# Designing a minibinder against a tail fiber assembly protein

Target, tail fiber assembly protein: MTKHKVFRNFTMYHPEVTEENENIVNAGAIFLKDEEGRDWYNLAKEFAIKYEGATFLQVDKNGVVIAAHTDPTMFHPVGCDMVVTYDPPFNIFETVGEWLFDGKEFTLNAPMMKEIARERKEQALSIASTKVSVLRDTVDSGNATDEEKELFAKWRDYRIAVNRLDINLGSAMVVPPMPE

Starting binder: MSKVKIYKDDDGYLVAELGDKKVYAEPVGRYYRIRIDDDPWLYLDKPSPGYGFEDNEDELAKFLAEFVKSAKRYQ

Predicted complex (target, then binder):
């Protein structure tokens, strides 16, 4: 039993104009066909009937899962593959972009997960540095309240914790909550 | 005699209705997409708001009113 059915490399094309399609051709519809010449609009209708309960995935040319939906009519897979499966990656609707597909199996996109983690860490450090800088000026003025001094210490400690985060953990990296 | 009705539905789609046919429309990025009844969404290479039309809701409504007259399910 094939776990995943794959329809590869949808590209734009100009269909032969027929009485059945002239209205949408004249409307300017963008037609796509896969590498076997199968029209996307026809496939989407077939998918809706044939694969009730399946998950449909759009996979880009690098193997990254970039879209997921249970309704096949929602896709426009230009330059991508379409995958039909009853066994999608864990929590796929919240983890789009985190999976690679090699035509047979899904694996975690470790380089992308590391890059996302790096961006999260850098953003948190930037915010913390701004907060620490402003609060230090307030404390150094000699006019800081006890609350402002306490908040300065909290933001300084937060920045230290954020700086120690390991981006190699990817999605397992937990950015601490910001001080209130 | 049936007339084309143009309205916004509860989901916010612009709808052209003629008899038992409905054509739905919305902008998606640089495209408009339309749907004839429950057929797959058709992405049109027509400029959406901010890509060439300054006021395109009236233009889209006129387009849909003409389109629904000849629309048929994609086969």
């Amino acid at each position: 039993m094939t776990k995943h059915k794959v329809f590869r490399n949808f590209t734009m094309y100009h269909p032969e104009v027929t009485e059945e399609n002239e209205n949408i051709v004249n409307a300017g519809a963008i037609f796509l066909k896969d590498e076997e010449g199968r029209d996307w609009y026809n496939l989407a209708k077939e998918f809706a009937i044939k694969y009730e309960g399946a998950t449909f995935l759009q996979v880009d040319k690098n193997g990254v899962v970039i879209a997921a939906h249970t309704d096949p009519t929602m896709f426009h897979p230009v330059g991508c593959d379409m995958v039909v499966t009853y066994d999608p990656p864990f929590n796929i609707f919240e983890t789009v972009g985190e999976w690679l597909f090699d035509g047979k199996e899904f694996t975690l996109n470790a380089p992308m997960m590391k890059e996302i983690a790096r961006e999260r860490k850098e953003q948190a450090l930037s915010i913390a540095s701004t907060k620490v800088s402003v609060l230090r000026d307030t404390v150094d003025s000699g006019n800081a309240t006890d609350e402002e001094k306490e908040l300065f210490a909290k933001w300084r400690d937060y920045r230290i914790a954020v700086n120690r985060l390991d981006i190699n953990l990817g999605s397992a990296m937990v950015v601490p909550p910001m001080p209130e | 005699m049936s007339k084309v009705k143009i309205y916004k539905d509860d989901d916010g789609y612009l709808v052209a209705e003629l008899g038992d046919k409905k054509v739905y429309a919305e902008p998606v990025g640089r495209y408009y997409r339309i749907r004839i009844d429950d057929d797959p969404w058709l992405y049109l290479d027509k400029p959406s708001p901010g890509y060439g039309f300054e006021d395109n809701e009236d233009e889209l409504a006129k387009f849909l009113a003409e389109f629904v007259k000849s629309a048929k399910r994609y086969q």

All structures and outcomes here were computed, not measured, and each effect comes from comparing predicted interfaces.

## The binder's helix and sheet

The first trial was Ser70Ala, at a binder helix position that only grazed target Asn23. Predicted binding was improved, and the variant became the running best. Alanine still grazed Asn23, but binder Leu42 gained packing on target Ala29, while binder Tyr74 lost contact with target Ile24, Phe31 and Asp39. Alanine favors helices more than serine does, which may have steadied this segment.

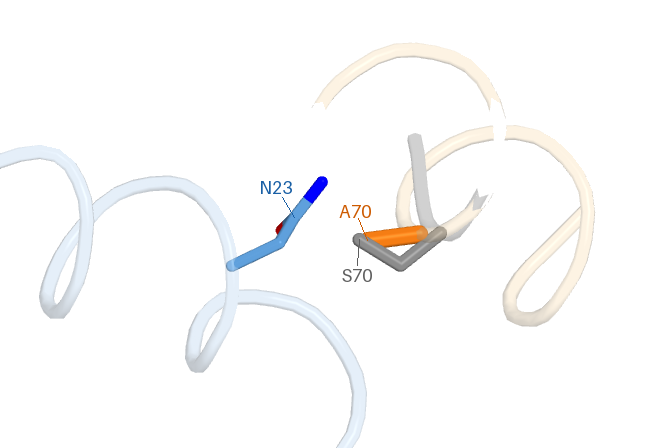
Ser70Ala beside target Asn23, with the old side chain in gray, the new one in orange and target residues in blue. Here and below, any dashes link polar atoms that lie close in one sampled model; the text follows the consensus of the predictions, so the two can differ.

Pro27Ile replaced a strand residue that had no stable contact with the target. The predicted effect was negative. Isoleucine made no contact either, yet binder Arg35 and Trp41 lost hydrogen bonds to target Thr73. Binder Pro40 left target Tyr41, to which the backbone of binder Tyr43 now bonded. Any influence was presumably indirect.

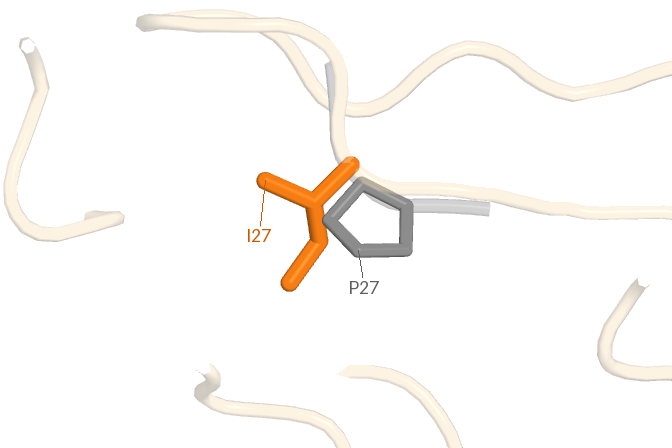
Pro27Ile, with no target residue near enough to draw.

In Pro40Glu/Leu42Gln, the loop proline had rested against target Tyr41, Ala44, Lys45 and Thr73, and the strand leucine against target Ile24, Ala29 and Tyr41. The pair was predicted to be strongly deleterious, and no reliable bound structure emerged. Polar side chains probably suited this largely nonpolar surface poorly, although their separate effects were unknown.

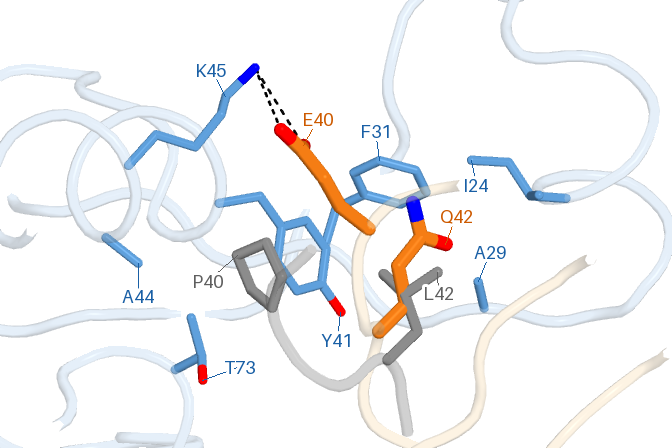
Pro40Glu/Leu42Gln among target Ile24, Ala29, Tyr41, Ala44, Lys45 and Thr73.

## The helix face near target Asn23

Phe67Asp/Tyr74Leu removed two aromatic rings from the helix. Phe67 had lain on target Asn23, Ile24 and Ala27, and Tyr74 on Asn23. Predicted binding was reduced. Asp67 only brushed Asn23 and Ile24, and Leu74 met target Glu20. Binder Asp39 lost its salt bridge to target Lys45, and binder Leu42 left target Ala29. A short, charged aspartate was plausibly a poor replacement for the ring, though Leu74 may also have contributed.

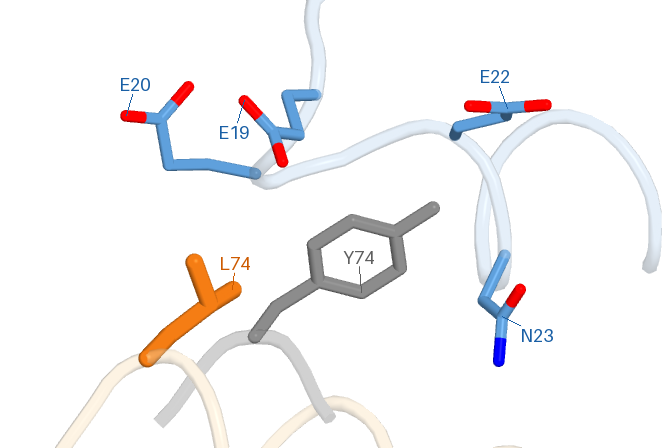
Tyr74Leu near target Glu19, Glu20, Glu22 and Asn23.

Lys46Ile/Phe67Trp combined a change at a loop lysine, in marginal contact with target Ala27, with a larger ring against target Asn23, Ile24 and Ala27. This was expected to hurt badly, and the binder could not be placed with confidence. Tryptophan may have been too bulky, or the loop may have needed its polar lysine.

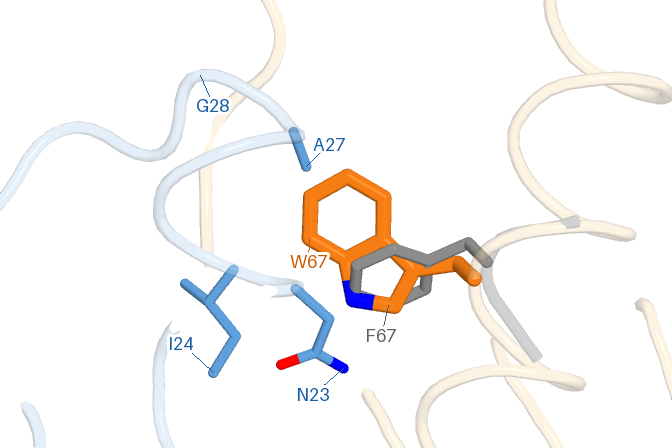
Phe67Trp laid onto the earlier design's pose, near target Asn23, Ile24, Ala27 and Gly28.

Asp38Gln/Ala70Thr altered a loop residue that skimmed target Thr73 and the helix residue that skimmed target Asn23. The combination was predicted to be deleterious. Gln38 had no stable contact, and Thr70 still only grazed Asn23. Binder Leu44 gained target Gly28 and binder Tyr74 gained target Lys45, but binder Leu42 lost target Ala29. Threonine, like serine, suits a helix less well than alanine, although the loop substitution could equally have been responsible.

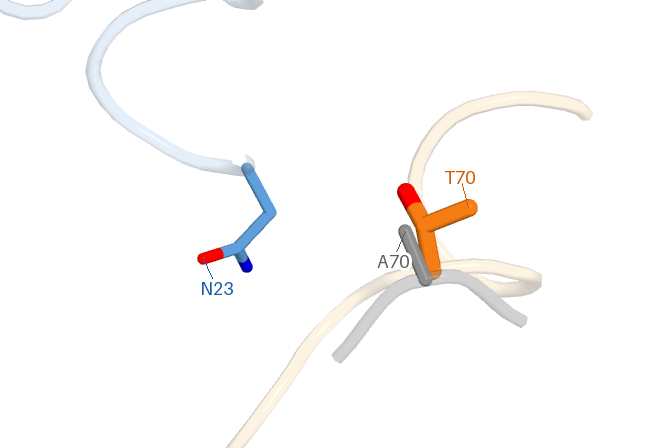
Ala70Thr beside target Asn23.

## The binder's loops and adjoining residues

Tyr31Leu/Asp38Leu replaced a strand tyrosine that leaned on target Ile30 and the aspartate at the edge of target Thr73. Predicted binding was greatly reduced, with no dependable model of the complex. Leucine may have covered Ile30 less well than the flat ring, or been ill suited to the loop.

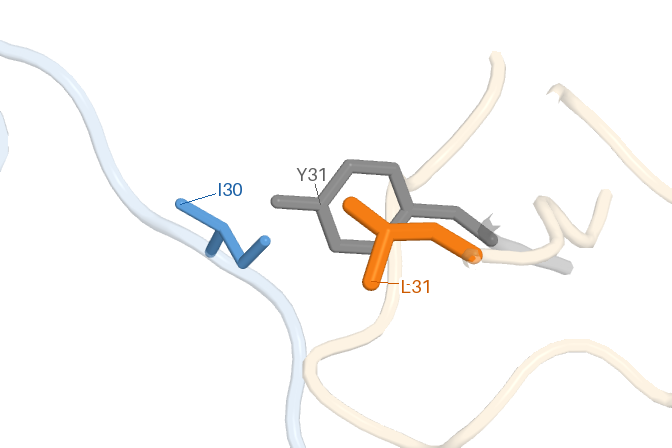
Tyr31Leu beside target Ile30.

Asp39Trp/Pro40Tyr put aromatic side chains at adjacent loop positions. Binder Asp39 had formed a hydrogen bond with target Tyr41 and a salt bridge with target Lys45, while Pro40 sat against both, as well as target Ala44 and Thr73. The predicted effect was strongly negative, and the binding mode became uncertain. Tryptophan could not form the salt bridge, and the rings probably crowded a site that suited compact residues.

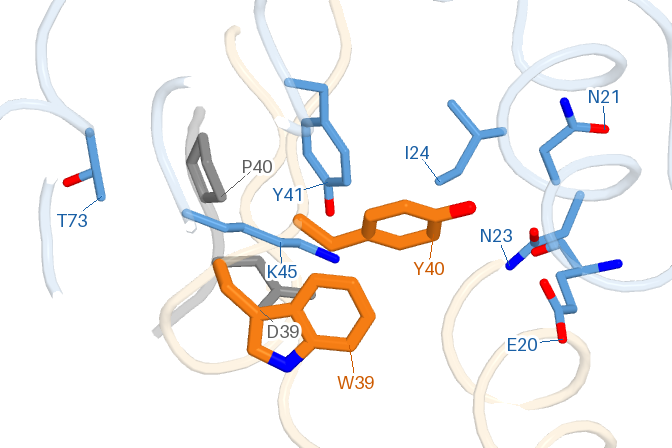
Asp39Trp/Pro40Tyr laid onto the earlier design's pose, near target Ile24, Tyr41, Lys45 and Thr73.

Phe53Arg changed a loop residue with no lasting target contact. It was expected to hurt. Arginine also stayed clear of the target. Binder Arg35 gained a salt bridge to target Asp71, but binder Leu42 lost target Ala29, and binder Phe67 lost target Asn23 and Ile24. Why a distant substitution loosened this packing was unclear.

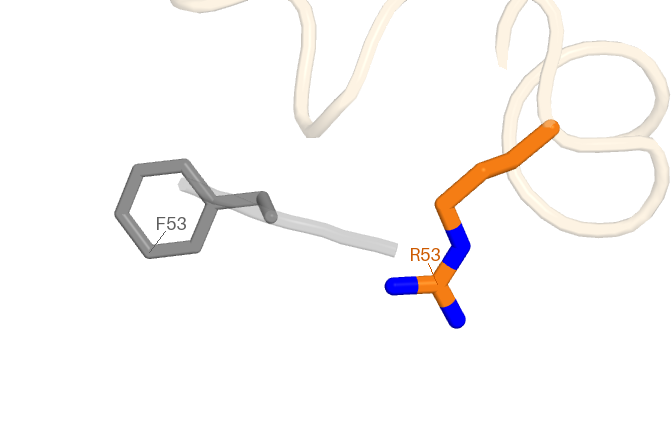
Phe53Arg, with the old binder laid onto the new pose and no target residue close enough to show.

Pro40Ile/Phe63Met exchanged the proline against target Tyr41, Ala44, Lys45 and Thr73, along with a helix ring that covered target Ala27. Predicted binding was sharply reduced, and no trustworthy pose was found. Both replacements were nonpolar, suggesting that shape or backbone rigidity mattered at one or both sites.

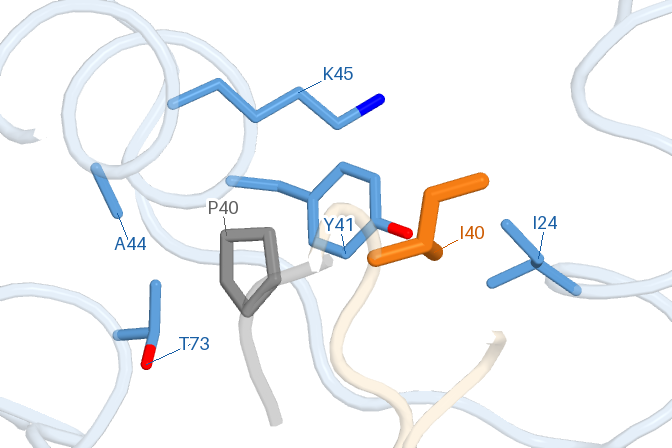
Pro40Ile laid onto the earlier design's pose, near target Ile24, Tyr41, Ala44, Lys45 and Thr73.

## The helix end and the fourth strand

Ala71Val/Tyr74Lys changed two helix residues near target Asn23, which the alanine grazed and the tyrosine pressed against. The pair was predicted to be beneficial and was carried into the running best. Val71 remained peripheral, Lys74 formed a hydrogen bond to the backbone of target Glu19, and binder Leu44 lost target Ala29. A positive side chain plausibly suited this glutamate-rich stretch of the target, though neither substitution was tested alone.

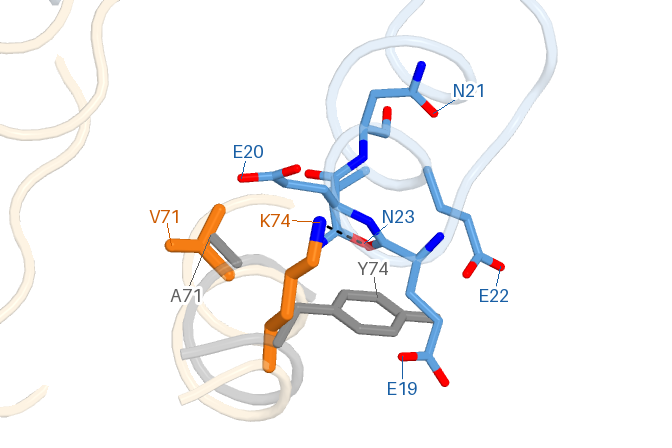
Ala71Val/Tyr74Lys near target Glu19, Glu20, Glu22 and Asn23.

In Arg35Asn/Pro40Phe, the strand arginine had donated a hydrogen bond to target Thr73, and the proline had nestled between Thr73 and target Tyr41, Ala44 and Lys45. The predicted effect was severely negative, leaving no credible docked structure. Asparagine may have been too short to reach Thr73, and phenylalanine too large for the proline's place.

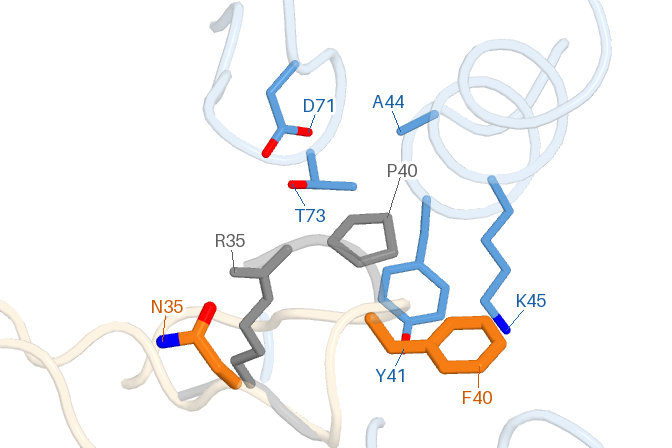
Arg35Asn/Pro40Phe laid onto the earlier design's pose, near target Tyr41, Ala44, Lys45, Asp71 and Thr73.

Ile36Ala shortened a strand residue that made only glancing contact with target Ile24 and Tyr41. Predicted binding was greatly reduced. Alanine did not reach the target, binder Leu42 lost target Ala29 as binder Leu44 regained it, and binder Phe67 lost target Asn23 and Ala27. The isoleucine probably supported the side chains that did the packing, a role that its own contacts understated.

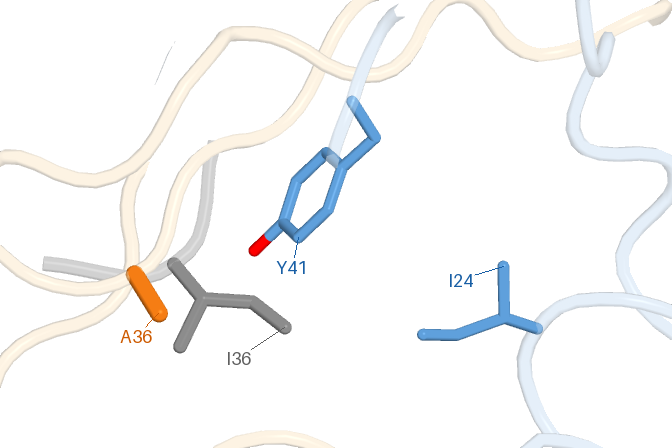
Ile36Ala near target Ile24 and Tyr41.

Pro27Ile/Arg33Lys revisited the strand proline, which lay away from the target, together with an arginine that brushed target Met74. The predicted effect was positive, and both substitutions joined the running best. Neither new residue held a stable contact, but binder Leu44 gained target Gly28 and Ala29, while binder Phe67 lost target Ile24. Since Pro27Ile alone had been unfavorable earlier, the difference may have come from Lys33 or from the intervening helix substitutions. The contacts did not settle this.

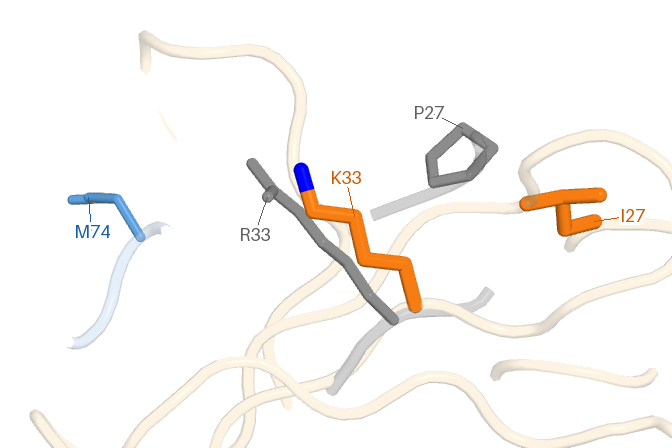
Pro27Ile/Arg33Lys, with target Met74 shown.

## The surface near target Ala27 and its periphery

Phe63Tyr added a hydroxyl group to the helix ring that covered target Ala27. It was predicted to be deleterious. Tyrosine made only faint contact with Ala27, and binder Leu44 lost target Gly28. The hydroxyl probably displaced the ring from a nonpolar spot that offered it no partner.

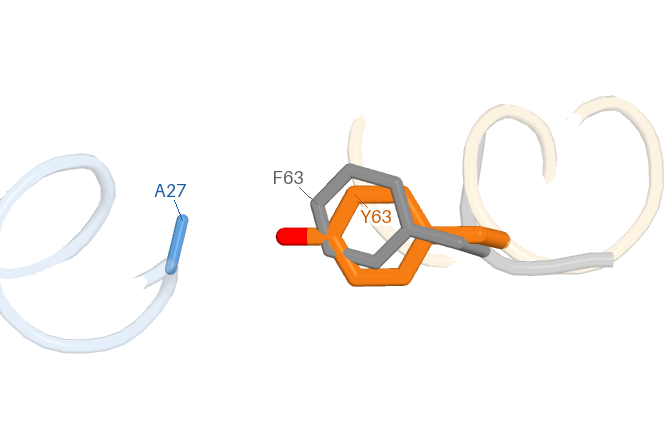
Phe63Tyr beside target Ala27.

Phe53Arg/Lys62Arg changed a loop residue and a helix residue, neither in regular contact with the target. Predicted binding was essentially unchanged, and the running best was retained. Neither arginine engaged the target. The earlier penalty for Phe53Arg may therefore have depended on the surrounding sequence, or been offset by Arg62.

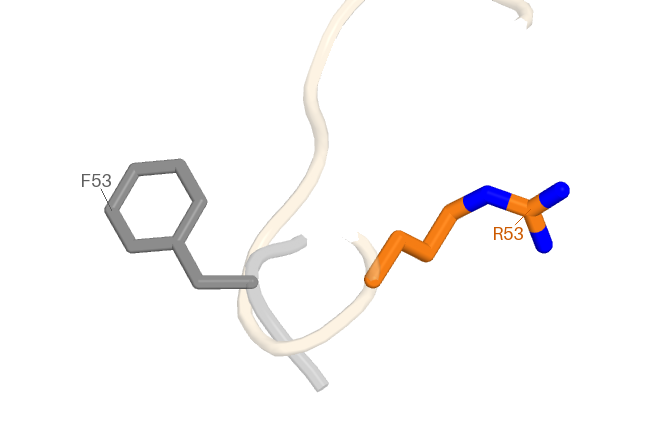
Phe53Arg, with the old binder laid onto the new pose and no target residue within drawing range.

Asp39Gly/Leu44Ile replaced the loop aspartate bonded to target Tyr41 and Lys45, and the strand leucine lying along target Ala27, Gly28 and Ala29. The pair was expected to hurt greatly. Ile44 kept the leucine's contacts, whereas Gly39 merely grazed target Thr73. Binder Pro40, Leu42 and Asp45 lost packing on target Ala44, Ala29 and Ile30, respectively. Losing the aspartate's bonds and loosening the loop seemed the likelier cause, although isoleucine could have shifted the strand.

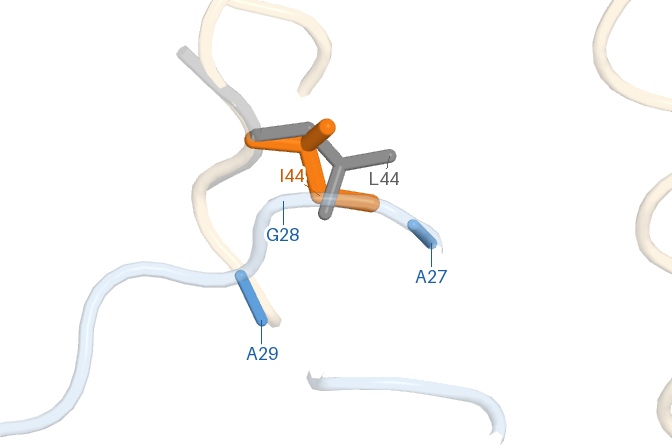
Leu44Ile against target Ala27, Gly28 and Ala29.

## What the target wants from a binder

The best design overall carried Pro27Ile/Arg33Lys/Ser70Ala/Ala71Val/Tyr74Lys. Its interface was modelled with confidence, and its predicted binding was greatly improved over the start.

Final binder: MSKVKIYKDDDGYLVAELGDKKVYAEIVGRYYKIRIDDDPWLYLDKPSPGYGFEDNEDELAKFLAEFVKAVKRKQ

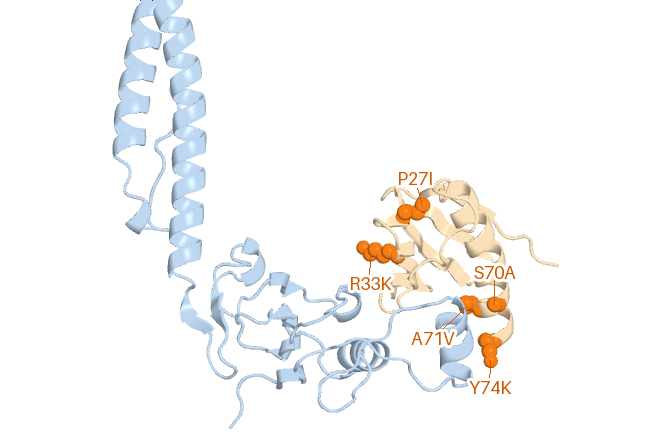
The final complex, with the target in pale blue, the binder in pale orange and the side chains that differ from the start as orange spheres.

The predictions favored a binder strand running along the target's loop, with backbone hydrogen bonds from binder Tyr43 to target Ile30 and from binder Asp45 to target Gly28. Nonpolar side chains covered the adjoining surface: binder Leu42 on target Ile24, Ala29 and Tyr41, binder Leu44 on target Ala27 to Ala29, and binder Phe63 and Phe67 on Ala27. Binder Tyr31 rested on target Ile30, and binder Ile36 appeared to provide support from behind.

In the binder's loop, the predictions favored an acidic residue at 39, facing target Lys45, and proline at 40. Every variant lacking that proline lost a reliable pose, though each also carried another substitution. Binder Arg35 and the backbone of binder Trp41 bonded to target Thr73. In the helix, the favored residues were a small alanine at 70 and a lysine at 74, which in the final model formed a salt bridge with target Glu22.

The predictions argued against polar groups on the nonpolar patch, bulky rings in the loop at 39 and 40, and trimming the side chain at 36.